# An antibody Fv against a thioredoxin-like fold protein

The target was a thioredoxin-like fold domain-containing protein from Candidatus Altarchaeales.

Target sequence: MATVLIEVFTSPTCTHCPAAVKATKELFRKHEELKKDVTWKEMSTGTPAGYNKARTYGISSVPTIILTNLKTNERFGVGGAPNDKKYIDMIYNALGKSPEKDAHKEIKKEHSENKSNNEGGLIDKFANLFR

Starting Fv: VH: QVQLQQSGAELVKPGASVKLSCKASGYTSTSFQTYWVKQRPGQGLEWIGEIRSAYDSTNFNEKFKSKATLTVDKSSSTAYMQLSSLTSEDSAVYYCTRGFFYDYWGQGTLVTVSA VL: DIQMTQSPASLSVSVGETVTITCRASENIDDYLAWYQQKQGKSPQLLVYAAAYLEDGVPSRFSGSGSGTQYSLKINSLQSEDFGSYYCQHTIILPLTFGGGTKLEIK

Predicted structure:
Amino acid sequence: MATVLIEVFTSPTCTHCPAAVKATKELFRKHEELKKDVTWKEMSTGTPAGYNKARTYGISSVPTIILTNLKTNERFGVGGAPNDKKYIDMIYNALGKSPEKDAHKEIKKEHSENKSNNEGGLIDKFANLFR
Amino acid sequence: QVQLQQSGAELVKPGASVKLSCKASGYTSTSFQTYWVKQRPGQGLEWIGEIRSAYDSTNFNEKFKSKATLTVDKSSSTAYMQLSSLTSEDSAVYYCTRGFFYDYWGQGTLVTVSA
Amino acid sequence: DIQMTQSPASLSVSVGETVTITCRASENIDDYLAWYQQKQGKSPQLLVYAAAYLEDGVPSRFSGSGSGTQYSLKINSLQSEDFGSYYCQHTIILPLTFGGGTKLEIK
């Protein structure tokens, strides 16, 4: 039961889109533990569904990767093909968690888990990215 | 909602160059794709090429690859097309478009190449 | 390159009639096809995307159909504001190409 949906928006004529699809496939191959909380699919803007969803999200370029928290409906997007570190950071931000940081800081735990840049401003980030 | 405003008509001499602009309003994103289309008087539509702001990358119809240069200014959401070495064959209306099925069109810029 | 052959090149019809415009692709384009209307002196406007889907705000008297290499735009009960030129365009592979256009004149 996924908490985050990743939508990789592509088009038939997009020469940079294969890299974004590949980056996503490789991420899940290397980090199979993510599949518990995260699912993904490709969204071709050449199809009716992909075209309409791109307009709904305000997407004006491909490749674009949209992360949606399915419980809160908050969305975050980025253009291009992020490297694994950036991709994982985006996923954990969408989940409302710090990645490996929470595990490493658990011994020294004092107040770090409640102040990240992903609180409250995630929807604003989506608006800025897609406008 | 989305509006594309193109630069004004151009009257130029053969051999000159011209730079056309296409500014979007209603967008706040710095990541956009813009397409360019040519229409000679009384004739159909020809696809020139496209540019993506995120990669500053272009794709061209081979017919226009040596004729047109595409650039962008991300901060103003403006795309540019420079046409070089103009001849009478380049006299046309030039449109910019956006959207994955070309759902937004500028008003067109008339370029007239006259001796 | 994929060539788009559009017919007829021109057509003169009366208000209230039904018109069909066809577009043939030189290869399979898998419904990656759009139709545009261009009124005289104006920019083209999207009518149909993905072969058969109407763009928002387009009157229901317009419809698109077809598959593979053969596609059609149909206008039922033609209105006076429908005159102008119509173009198909494939969206499957670069370079994108347009059909030659159909000039629709209303008697």
């Amino acid at each position: 039961m996924a908490t985050v949906l990743i939508e990789v928006f592509t088009s038939p004529t997009c020469t940079h889109c294969p890299a974004a699809v590949k980056a996503t496939k490789e991420l899940f191959r290397k980090h199979e533990e993510l599949k518990k909380d995260v699912t993904w699919k490709e969204m071709s803007t050449g199809t009716p569904a992909g075209y309409n969803k791109a307009r709904t999200y305000g997407i004006s370029s491909v490749p674009t990767i949209i992360l949606t928290n399915l419980k809160t409906n908050e969305r975050f997007g980025v253009g291009g093909a992020p490297n694994d570190k950036k991709y994982i950071d985006m996923i954990y931000n969408a989940l409302g968690k710090s990645p490996e940081k929470d595990a490493h800081k658990e011994i020294k735990k004092e107040h770090s888990e409640n102040k990240s840049n992903n609180e409250g401003g995630l929807i604003d980030k989506f608006a800025n990215l897609f406008r | 909602q989305v509006q594309l405003q193109q630069s004004g008509a151009e009257l130029v001499k053969p051999g000159a160059s011209v730079k056309l602009s296409c500014k979007a309003s209603g967008y706040t994103s710095t990541s956009f794709q813009t397409y360019w289309v040519k229409q000679r008087p009384g004739q159909g539509l020809e696809w020139i090429g496209e540019i993506r702001s995120a990669y500053d990358s272009t794709n061209f119809n081979e017919k226009f690859k040596s004729k047109a240069t595409l650039t962008v200014d991300k901060s103003s959401s403006t795309a540019y097309m420079q046409l070089s070495s103009l001849t009478s064959e380049d006299s046309a209306v030039y449109y910019c478009t956006r959207g994955f099925f070309y759902d937004y069109w500028g008003q067109g810029t008339l370029v007239t190449v006259s001796a | 390159d994929i060539q788009m052959t559009q017919s007829p090149a021109s057509l003169s019809v009366s208000v209230g009639e039904t018109v069909t415009i066809t577009c043939r692709a030189s290869e399979n384009i898998d419904d990656y096809l759009a139709w545009y209307q261009q009124k005289q002196g104006k920019s083209p406007q999207l009518l149909v995307y993905a072969a058969a889907y109407l763009e928002d705000g387009v009157p229901s008297r317009f419809s698109g159909s077809g598959s593979g290499t053969q596609y059609s735009l149909k206008i039922n009960s033609l209105q006076s504001e429908d005159f102008g030129s119509y173009y198909c365009q494939h969206t499957i592979i670069l370079p994108l190409t347009f059909g030659g256009g159909t000039k629709l004149e209303i008697k």

Binder residues carry H: (heavy chain) or L: (light chain), and target residues have no prefix. Numbering is sequential along each chain. All structures and binding outcomes here were computed, and none was measured.

The starting site had three main parts. The binder's H:Gln33 hydrogen-bonded to the backbone of the Ser60–Val62 loop. Aromatic side chains from both chains gathered around the helix bearing Pro48, Tyr51 and Arg55, while CDR-H2 met His16.

## Step 1: H:Tyr27→Ser, H:Ser29→Tyr

H:Tyr27 only grazed Arg131, and H:Ser29 lay lightly against Ser60 and Leu129. Exchanging them was predicted to weaken binding. H:Tyr29 packed against Gly58 and hydrogen-bonded to its backbone, so the contacts did not explain the decline. The starting design remained the current lead.

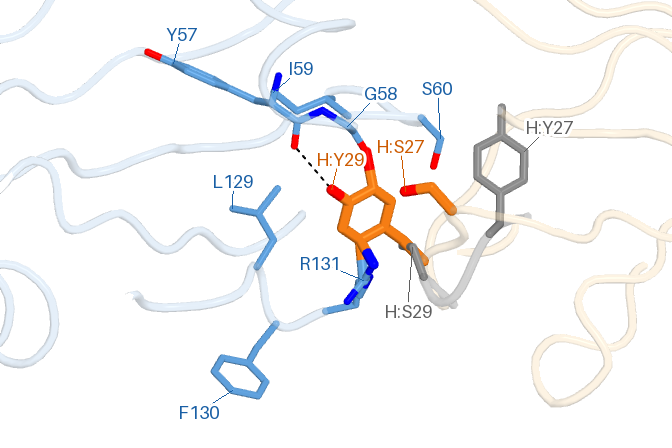
H:Tyr27→Ser and H:Ser29→Tyr near Gly58, Ser60 and Arg131, with old side chains gray, new ones orange and target residues blue. These views use one predicted model apiece and draw its polar contacts as dashes; the text follows the consensus of the predictions, so the two can differ.

## Step 2: H:Thr30→Trp, H:Asn59→Leu, H:Phe101→Glu

H:Phe101 rested on Gly46 and Tyr51, H:Asn59 brushed Thr15, and H:Thr30 had no lasting partner. Predicted affinity fell sharply, and no reliable complex emerged. Putting a carboxylate where a ring had packed was a plausible cause, though not an isolated one.

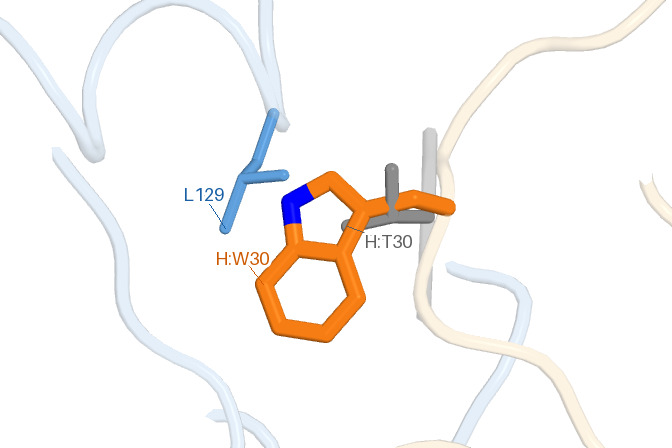
H:Thr30→Trp with Leu129.

## Step 3: H:Ser31→Asn, H:Tyr102→Phe

H:Ser31 hydrogen-bonded through its backbone to Ser60, while H:Tyr102 made no consistent contact. The pair was predicted to boost binding greatly and became part of the current lead. H:Asn31 kept the backbone bond and added one to Ser61, and H:Arg52 gained a bond to the Val62 backbone. The amide's longer reach may have helped, but neither mutation was tried alone.

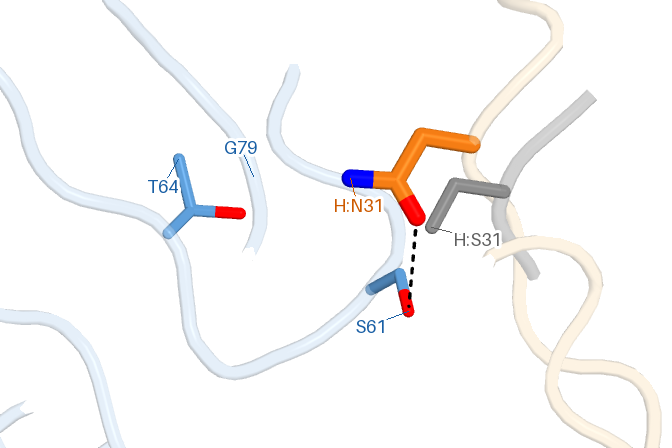
H:Ser31→Asn with Ser61, Thr64 and Gly79.

## Step 4: H:Asn31→Lys, H:Phe100→Tyr, L:Ala50→Gly, L:Glu55→Gly

H:Asn31 bonded to Ser60 and Ser61, and H:Phe100 nestled among Thr45, Ala54 and Ile59–Val62. L:Ala50 touched Pro48, and L:Glu55 formed a salt bridge with Arg55. Predicted affinity fell steeply, leaving the binding mode uncertain. Crowding by the added hydroxyl or loss of the salt bridge could have contributed.

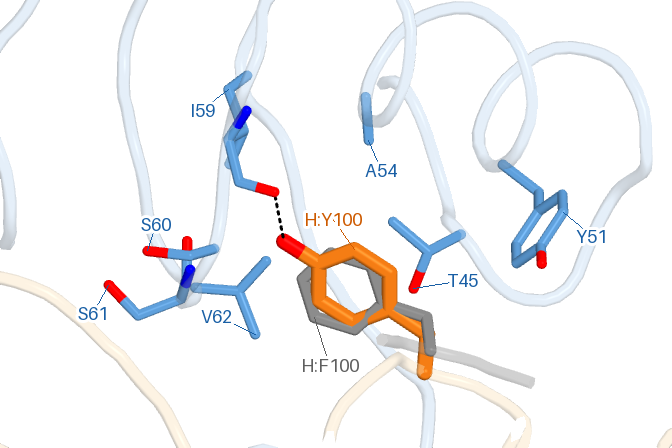
H:Phe100→Tyr among Thr45, Ala54 and Ile59–Val62.

## Step 5: H:Tyr55→Gly, H:Phe101→His, L:Ile92→Leu, L:Leu94→Asp

H:Tyr55 covered His16 and Pro63, and H:Phe101 covered Gly46 and Tyr51. L:Leu94 leaned on Thr13, which L:Ile92 only skimmed. These mutations were predicted to diminish binding greatly. The Fv could not be placed with confidence, perhaps because three packing groups had been removed or made more polar.

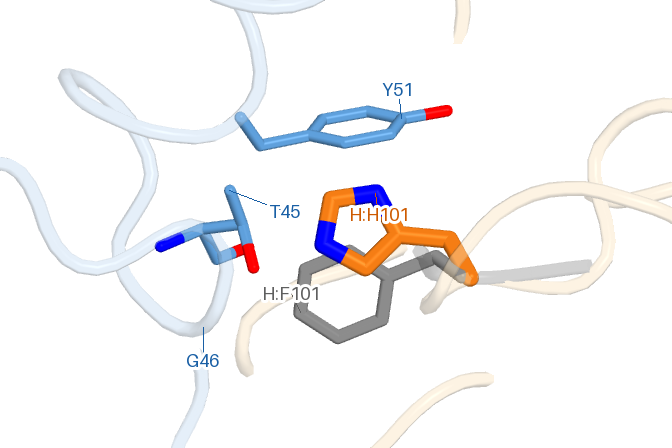
H:Phe101→His laid onto the earlier design's pose, with Thr45, Gly46 and Tyr51.

## Step 6: L:Tyr49→Val, L:Ile92→Leu

The framework residue L:Tyr49 packed against Pro48 and Tyr51 and hydrogen-bonded to Asn52; L:Ile92 grazed Pro12 and Thr13. A large fall in predicted affinity followed. Valine reached only Tyr51, whereas leucine behaved like isoleucine, making the lost tyrosine the likelier cause.

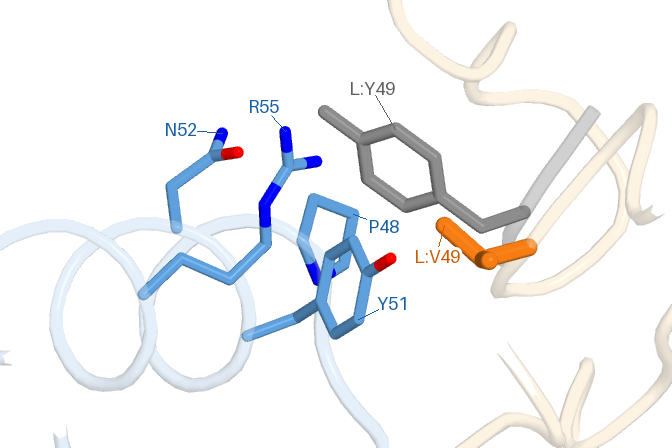
L:Tyr49→Val with Pro48, Tyr51 and Asn52.

## Step 7: H:Asp103→Arg, L:Leu94→Met

H:Asp103 touched and hydrogen-bonded to Tyr51, and L:Leu94 sat against Thr13. The pair was predicted to weaken binding severely and gave no dependable pose. Repulsion between the new arginine and Arg55 was one possible reason.

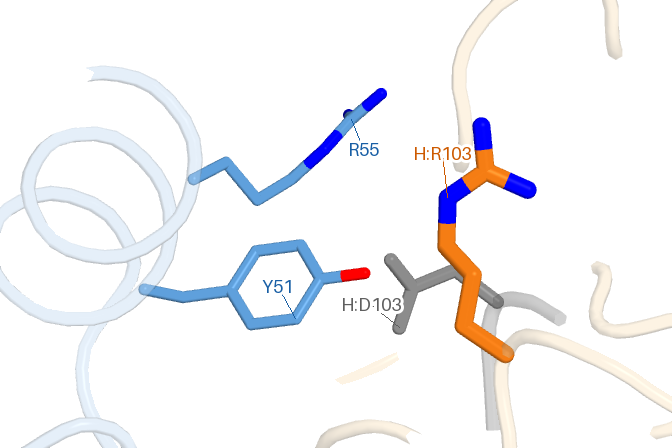
H:Asp103→Arg with Tyr51 and Arg55.

## Step 8: H:Gln33→Tyr, H:Arg52→His

H:Gln33 hydrogen-bonded to Ser60, Ser61 and Val62, while H:Arg52 touched Cys14 and bonded to the Val62 backbone. Predicted affinity fell. Histidine preserved its Val62 bond, but tyrosine merely packed against Ser61 and Val62, suggesting that this loop favored glutamine's hydrogen bonds over bulk.

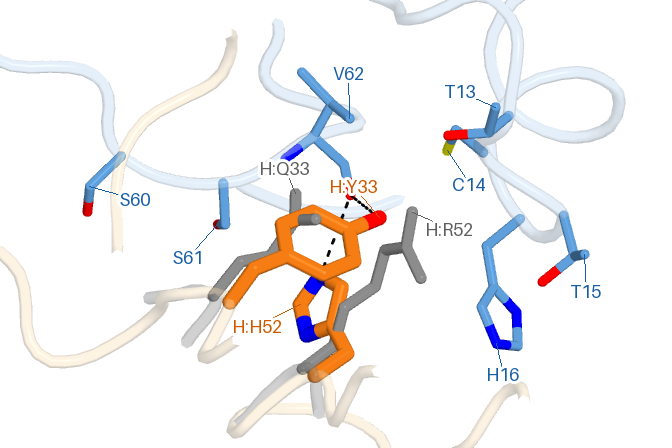
H:Gln33→Tyr and H:Arg52→His with Cys14, His16 and Ser60–Val62.

## Step 9: H:Ala54→Val, L:Ile92→Lys, L:Ile93→Thr

H:Ala54 had no regular partner, and both isoleucines lay at the fringe near Thr13. Predicted affinity rose, and all three mutations were carried forward. H:Val54 reached Gly79, and neighboring H:Tyr55 gained packing against Gly80 and a bond to the Ala81 backbone. The two light-chain positions stayed marginal, so valine may have mattered most, although it was not isolated.

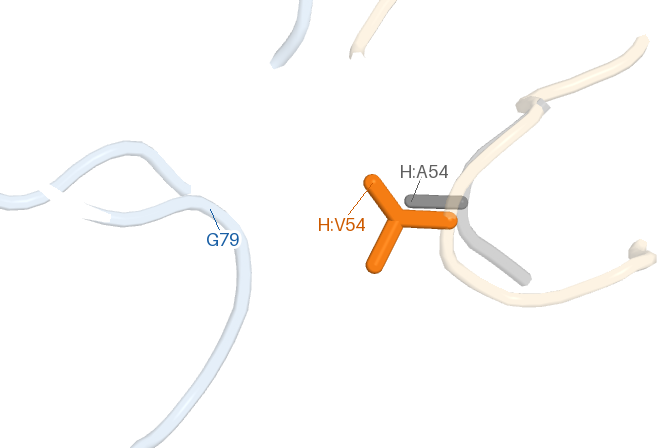
H:Ala54→Val with Gly79.

## Step 10: H:Arg52→Asp, H:Gly99→Phe, H:Asp103→Ala, L:Ala52→Ser

H:Arg52 engaged Cys14 and Val62, and H:Asp103 engaged Tyr51; H:Gly99 and L:Ala52 lacked stable contacts. The combination was predicted to strengthen binding and became the current lead. H:Phe99 spread across Tyr51, Ala54, Arg55 and Ser60. H:Asp52 lost touch with the target, and L:Glu55 supplied the Tyr51 bond that H:Ala103 could not. Filling empty space with a ring probably outweighed several lost hydrogen bonds.

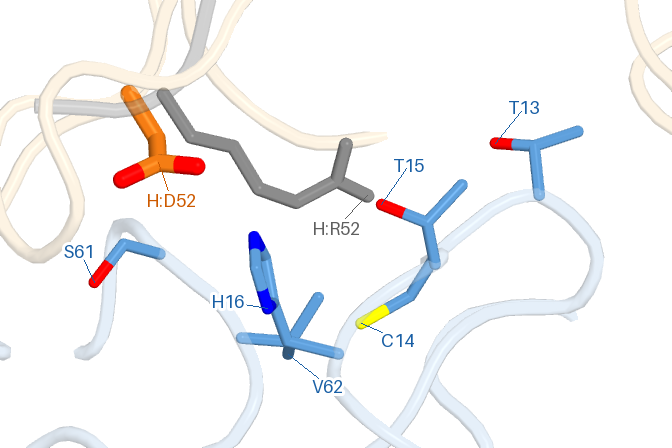
H:Arg52→Asp with Cys14, His16 and Val62.

## Step 11: H:Thr28→Gly, H:Tyr104→Asp, L:Tyr32→Arg

H:Thr28 brushed Asn128, H:Tyr104 hydrogen-bonded to Arg55, and L:Tyr32 spanned Pro12 and Gly46. Predicted affinity fell markedly. H:Asp104 formed a salt bridge with Arg55, but L:Arg32 missed Gly46, and CDR-H1 lost bonds to Ser60 and Val62. The new ion pair apparently could not repay those losses.

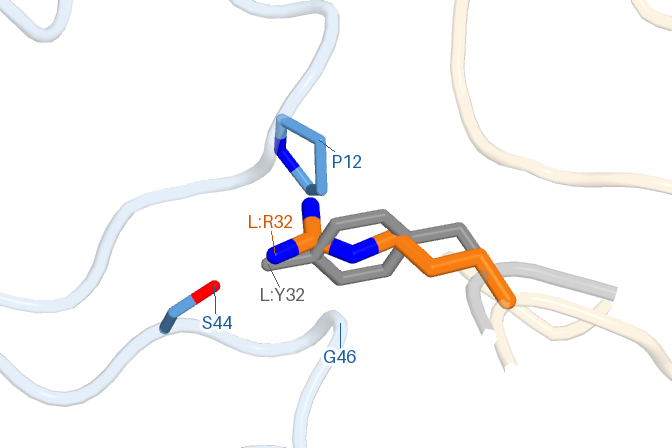
L:Tyr32→Arg with Pro12, Ser44 and Gly46.

## Step 12: H:Phe100→Arg, L:Tyr49→Val, L:Tyr53→Phe

H:Phe100 lay between the helix and the Ser60 loop, and both tyrosines touched Pro48. The set was predicted to diminish binding. The pose shifted, H:Arg100 sat near the like-charged Arg55, and H:Phe99 left Tyr51 and Ala54. L:Phe53 covered Pro48, Tyr51 and Asn52, perhaps cushioning the loss of L:Tyr49.

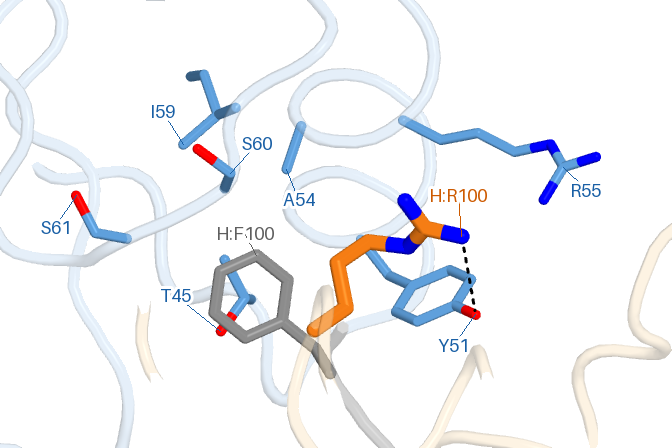
H:Phe100→Arg with Tyr51, Ala54 and Arg55.

## Step 13: H:Ser57→Gln, L:Leu96→Met

H:Ser57 touched and hydrogen-bonded to His16, while L:Leu96 scarcely reached Thr13. Predicted affinity was essentially unchanged, and neither mutation was kept. Glutamine retained His16 and added Thr15, and methionine packed against Thr13. Contacts lost at Val62 and Pro48 may have cancelled these gains.

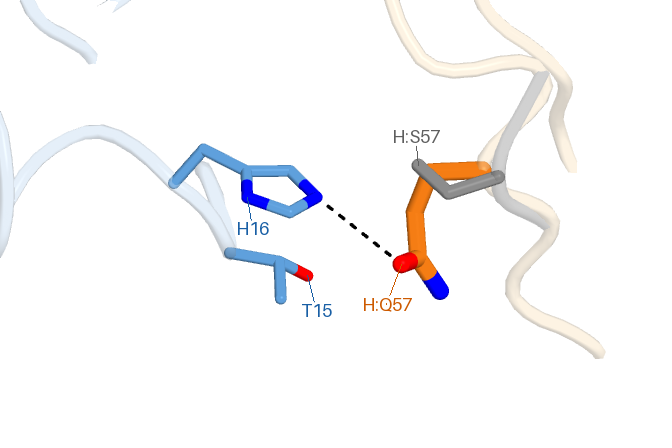
H:Ser57→Gln with Thr15 and His16.

## Step 14: H:Tyr55→His, H:Ser57→Ile, H:Phe99→Leu, H:Phe101→Leu

H:Tyr55 contacted His16, Pro63, Gly80 and Ala81, H:Ser57 bonded to His16, and both phenylalanines met Tyr51. Predicted affinity fell far below that of the current lead. H:His55 and H:Ile57 packed only against His16, H:Leu99 only against Ser60, and H:Leu101 only against Tyr51. The smaller replacements seemed unable to span what the three original rings had covered.

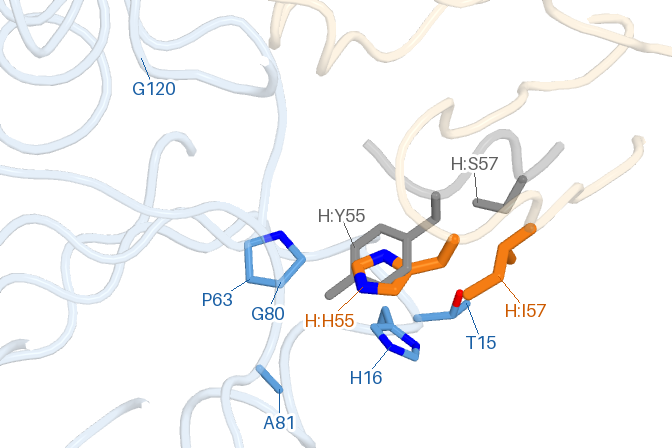
H:Tyr55→His and H:Ser57→Ile with His16, Pro63, Gly80 and Ala81.

## Step 15: H:Phe99→Gly, L:Tyr49→His, L:Glu55→Tyr

All three original residues contacted Tyr51, and L:Glu55 also paired with Arg55. Replacing them was predicted to weaken binding greatly. Glycine made no lasting contact, histidine kept only Tyr51, and tyrosine hardly reached it. L:Asp56 took over the salt bridge, so the thinner coverage of the helix was the likely problem.

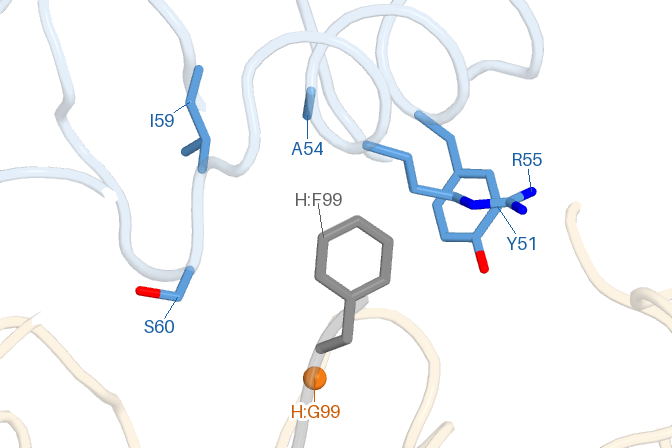
H:Phe99→Gly with Tyr51, Ala54, Arg55 and Ser60.

## Step 16: H:Val54→Leu, H:Phe99→Trp, L:Thr91→His, L:Thr93→Asn

H:Phe99 bridged the helix and Ser60, H:Val54 now only skimmed Ser61, Gly79 and Gly80, and both threonines grazed Thr13. Predicted affinity held about level, and the current lead stayed. Tryptophan reproduced the phenylalanine's packing and bonded to the Ile59 backbone, while leucine packed against Gly79. Bonds lost by H:Gln33 and H:Tyr55 possibly offset this.

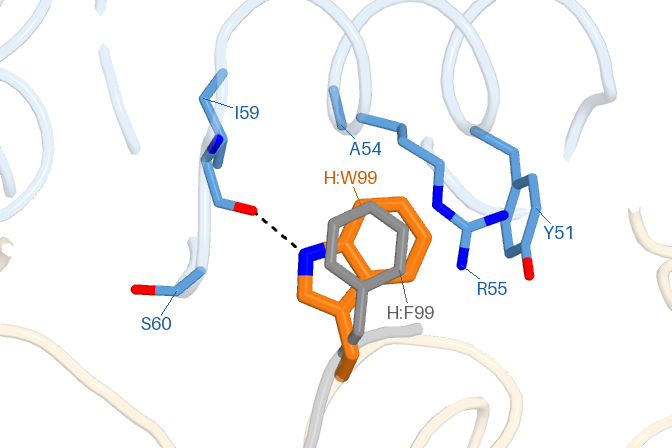
H:Phe99→Trp with Tyr51, Arg55, Ile59 and Ser60.

## Step 17: H:Asn31→Phe, H:Phe99→Trp, H:Ala103→Ser, L:Tyr53→Met

H:Asn31 bonded to Ser60 and touched Asp124 and Phe126. H:Phe99 covered Tyr51, Ala54, Arg55 and Ser60, H:Ala103 brushed the helix, and L:Tyr53 met Pro48. Predicted affinity fell sharply. H:Ser103 bonded to Tyr51 and L:Met53 kept Pro48, but H:Phe31 packed against Val78 and Gly79 instead, and H:Trp99 lay on Gly58–Ser60, off the helix. Since tryptophan was tolerated in step 16, the cause probably lay in its companions or the combination.

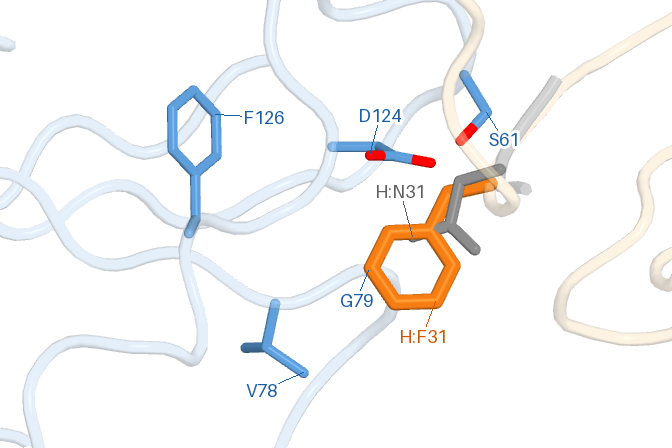
H:Asn31→Phe with Val78, Gly79, Asp124 and Phe126.

## The final design

The best design was that of step 10, which also carried the mutations of steps 3 and 9. Its predicted affinity had risen far above the start, and its interface was modelled with confidence.

Final Fv: VH: QVQLQQSGAELVKPGASVKLSCKASGYTSTNFQTYWVKQRPGQGLEWIGEIDSVYDSTNFNEKFKSKATLTVDKSSSTAYMQLSSLTSEDSAVYYCTRFFFFAYWGQGTLVTVSA VL: DIQMTQSPASLSVSVGETVTITCRASENIDDYLAWYQQKQGKSPQLLVYAASYLEDGVPSRFSGSGSGTQYSLKINSLQSEDFGSYYCQHTKTLPLTFGGGTKLEIK

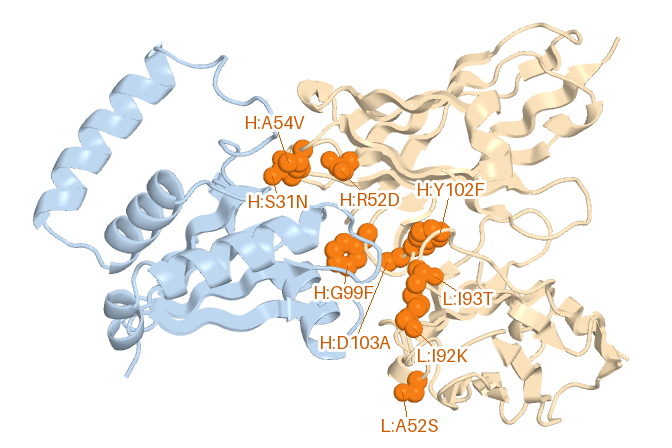
The final complex, with the target pale blue, the binder pale orange and side chains that differ from the start as orange spheres.

## What this target wants from a binder

The predictions favored aromatic coverage of the Tyr51 helix: phenylalanine at H:99, H:100 and H:101 and tyrosine at L:49, with L:Tyr32 alongside on Pro12 and Gly46. Tryptophan at H:99 was tolerated in only one of two settings. L:Glu55 and H:Tyr104 provided polar partners for Arg55.

Along Ser60–Val62, the predictions preferred the amides H:Asn31 and H:Gln33. Near His16, they favored a tyrosine at H:55, long enough to reach Ala81, and a hydrogen-bonding serine or glutamine at H:57.

They disfavored variants that shrank the interface rings, replaced them with charged groups, placed arginine near Arg55, or put aromatics at H:31 or H:33. Because every step combined mutations, these preferences for single positions remain inferences.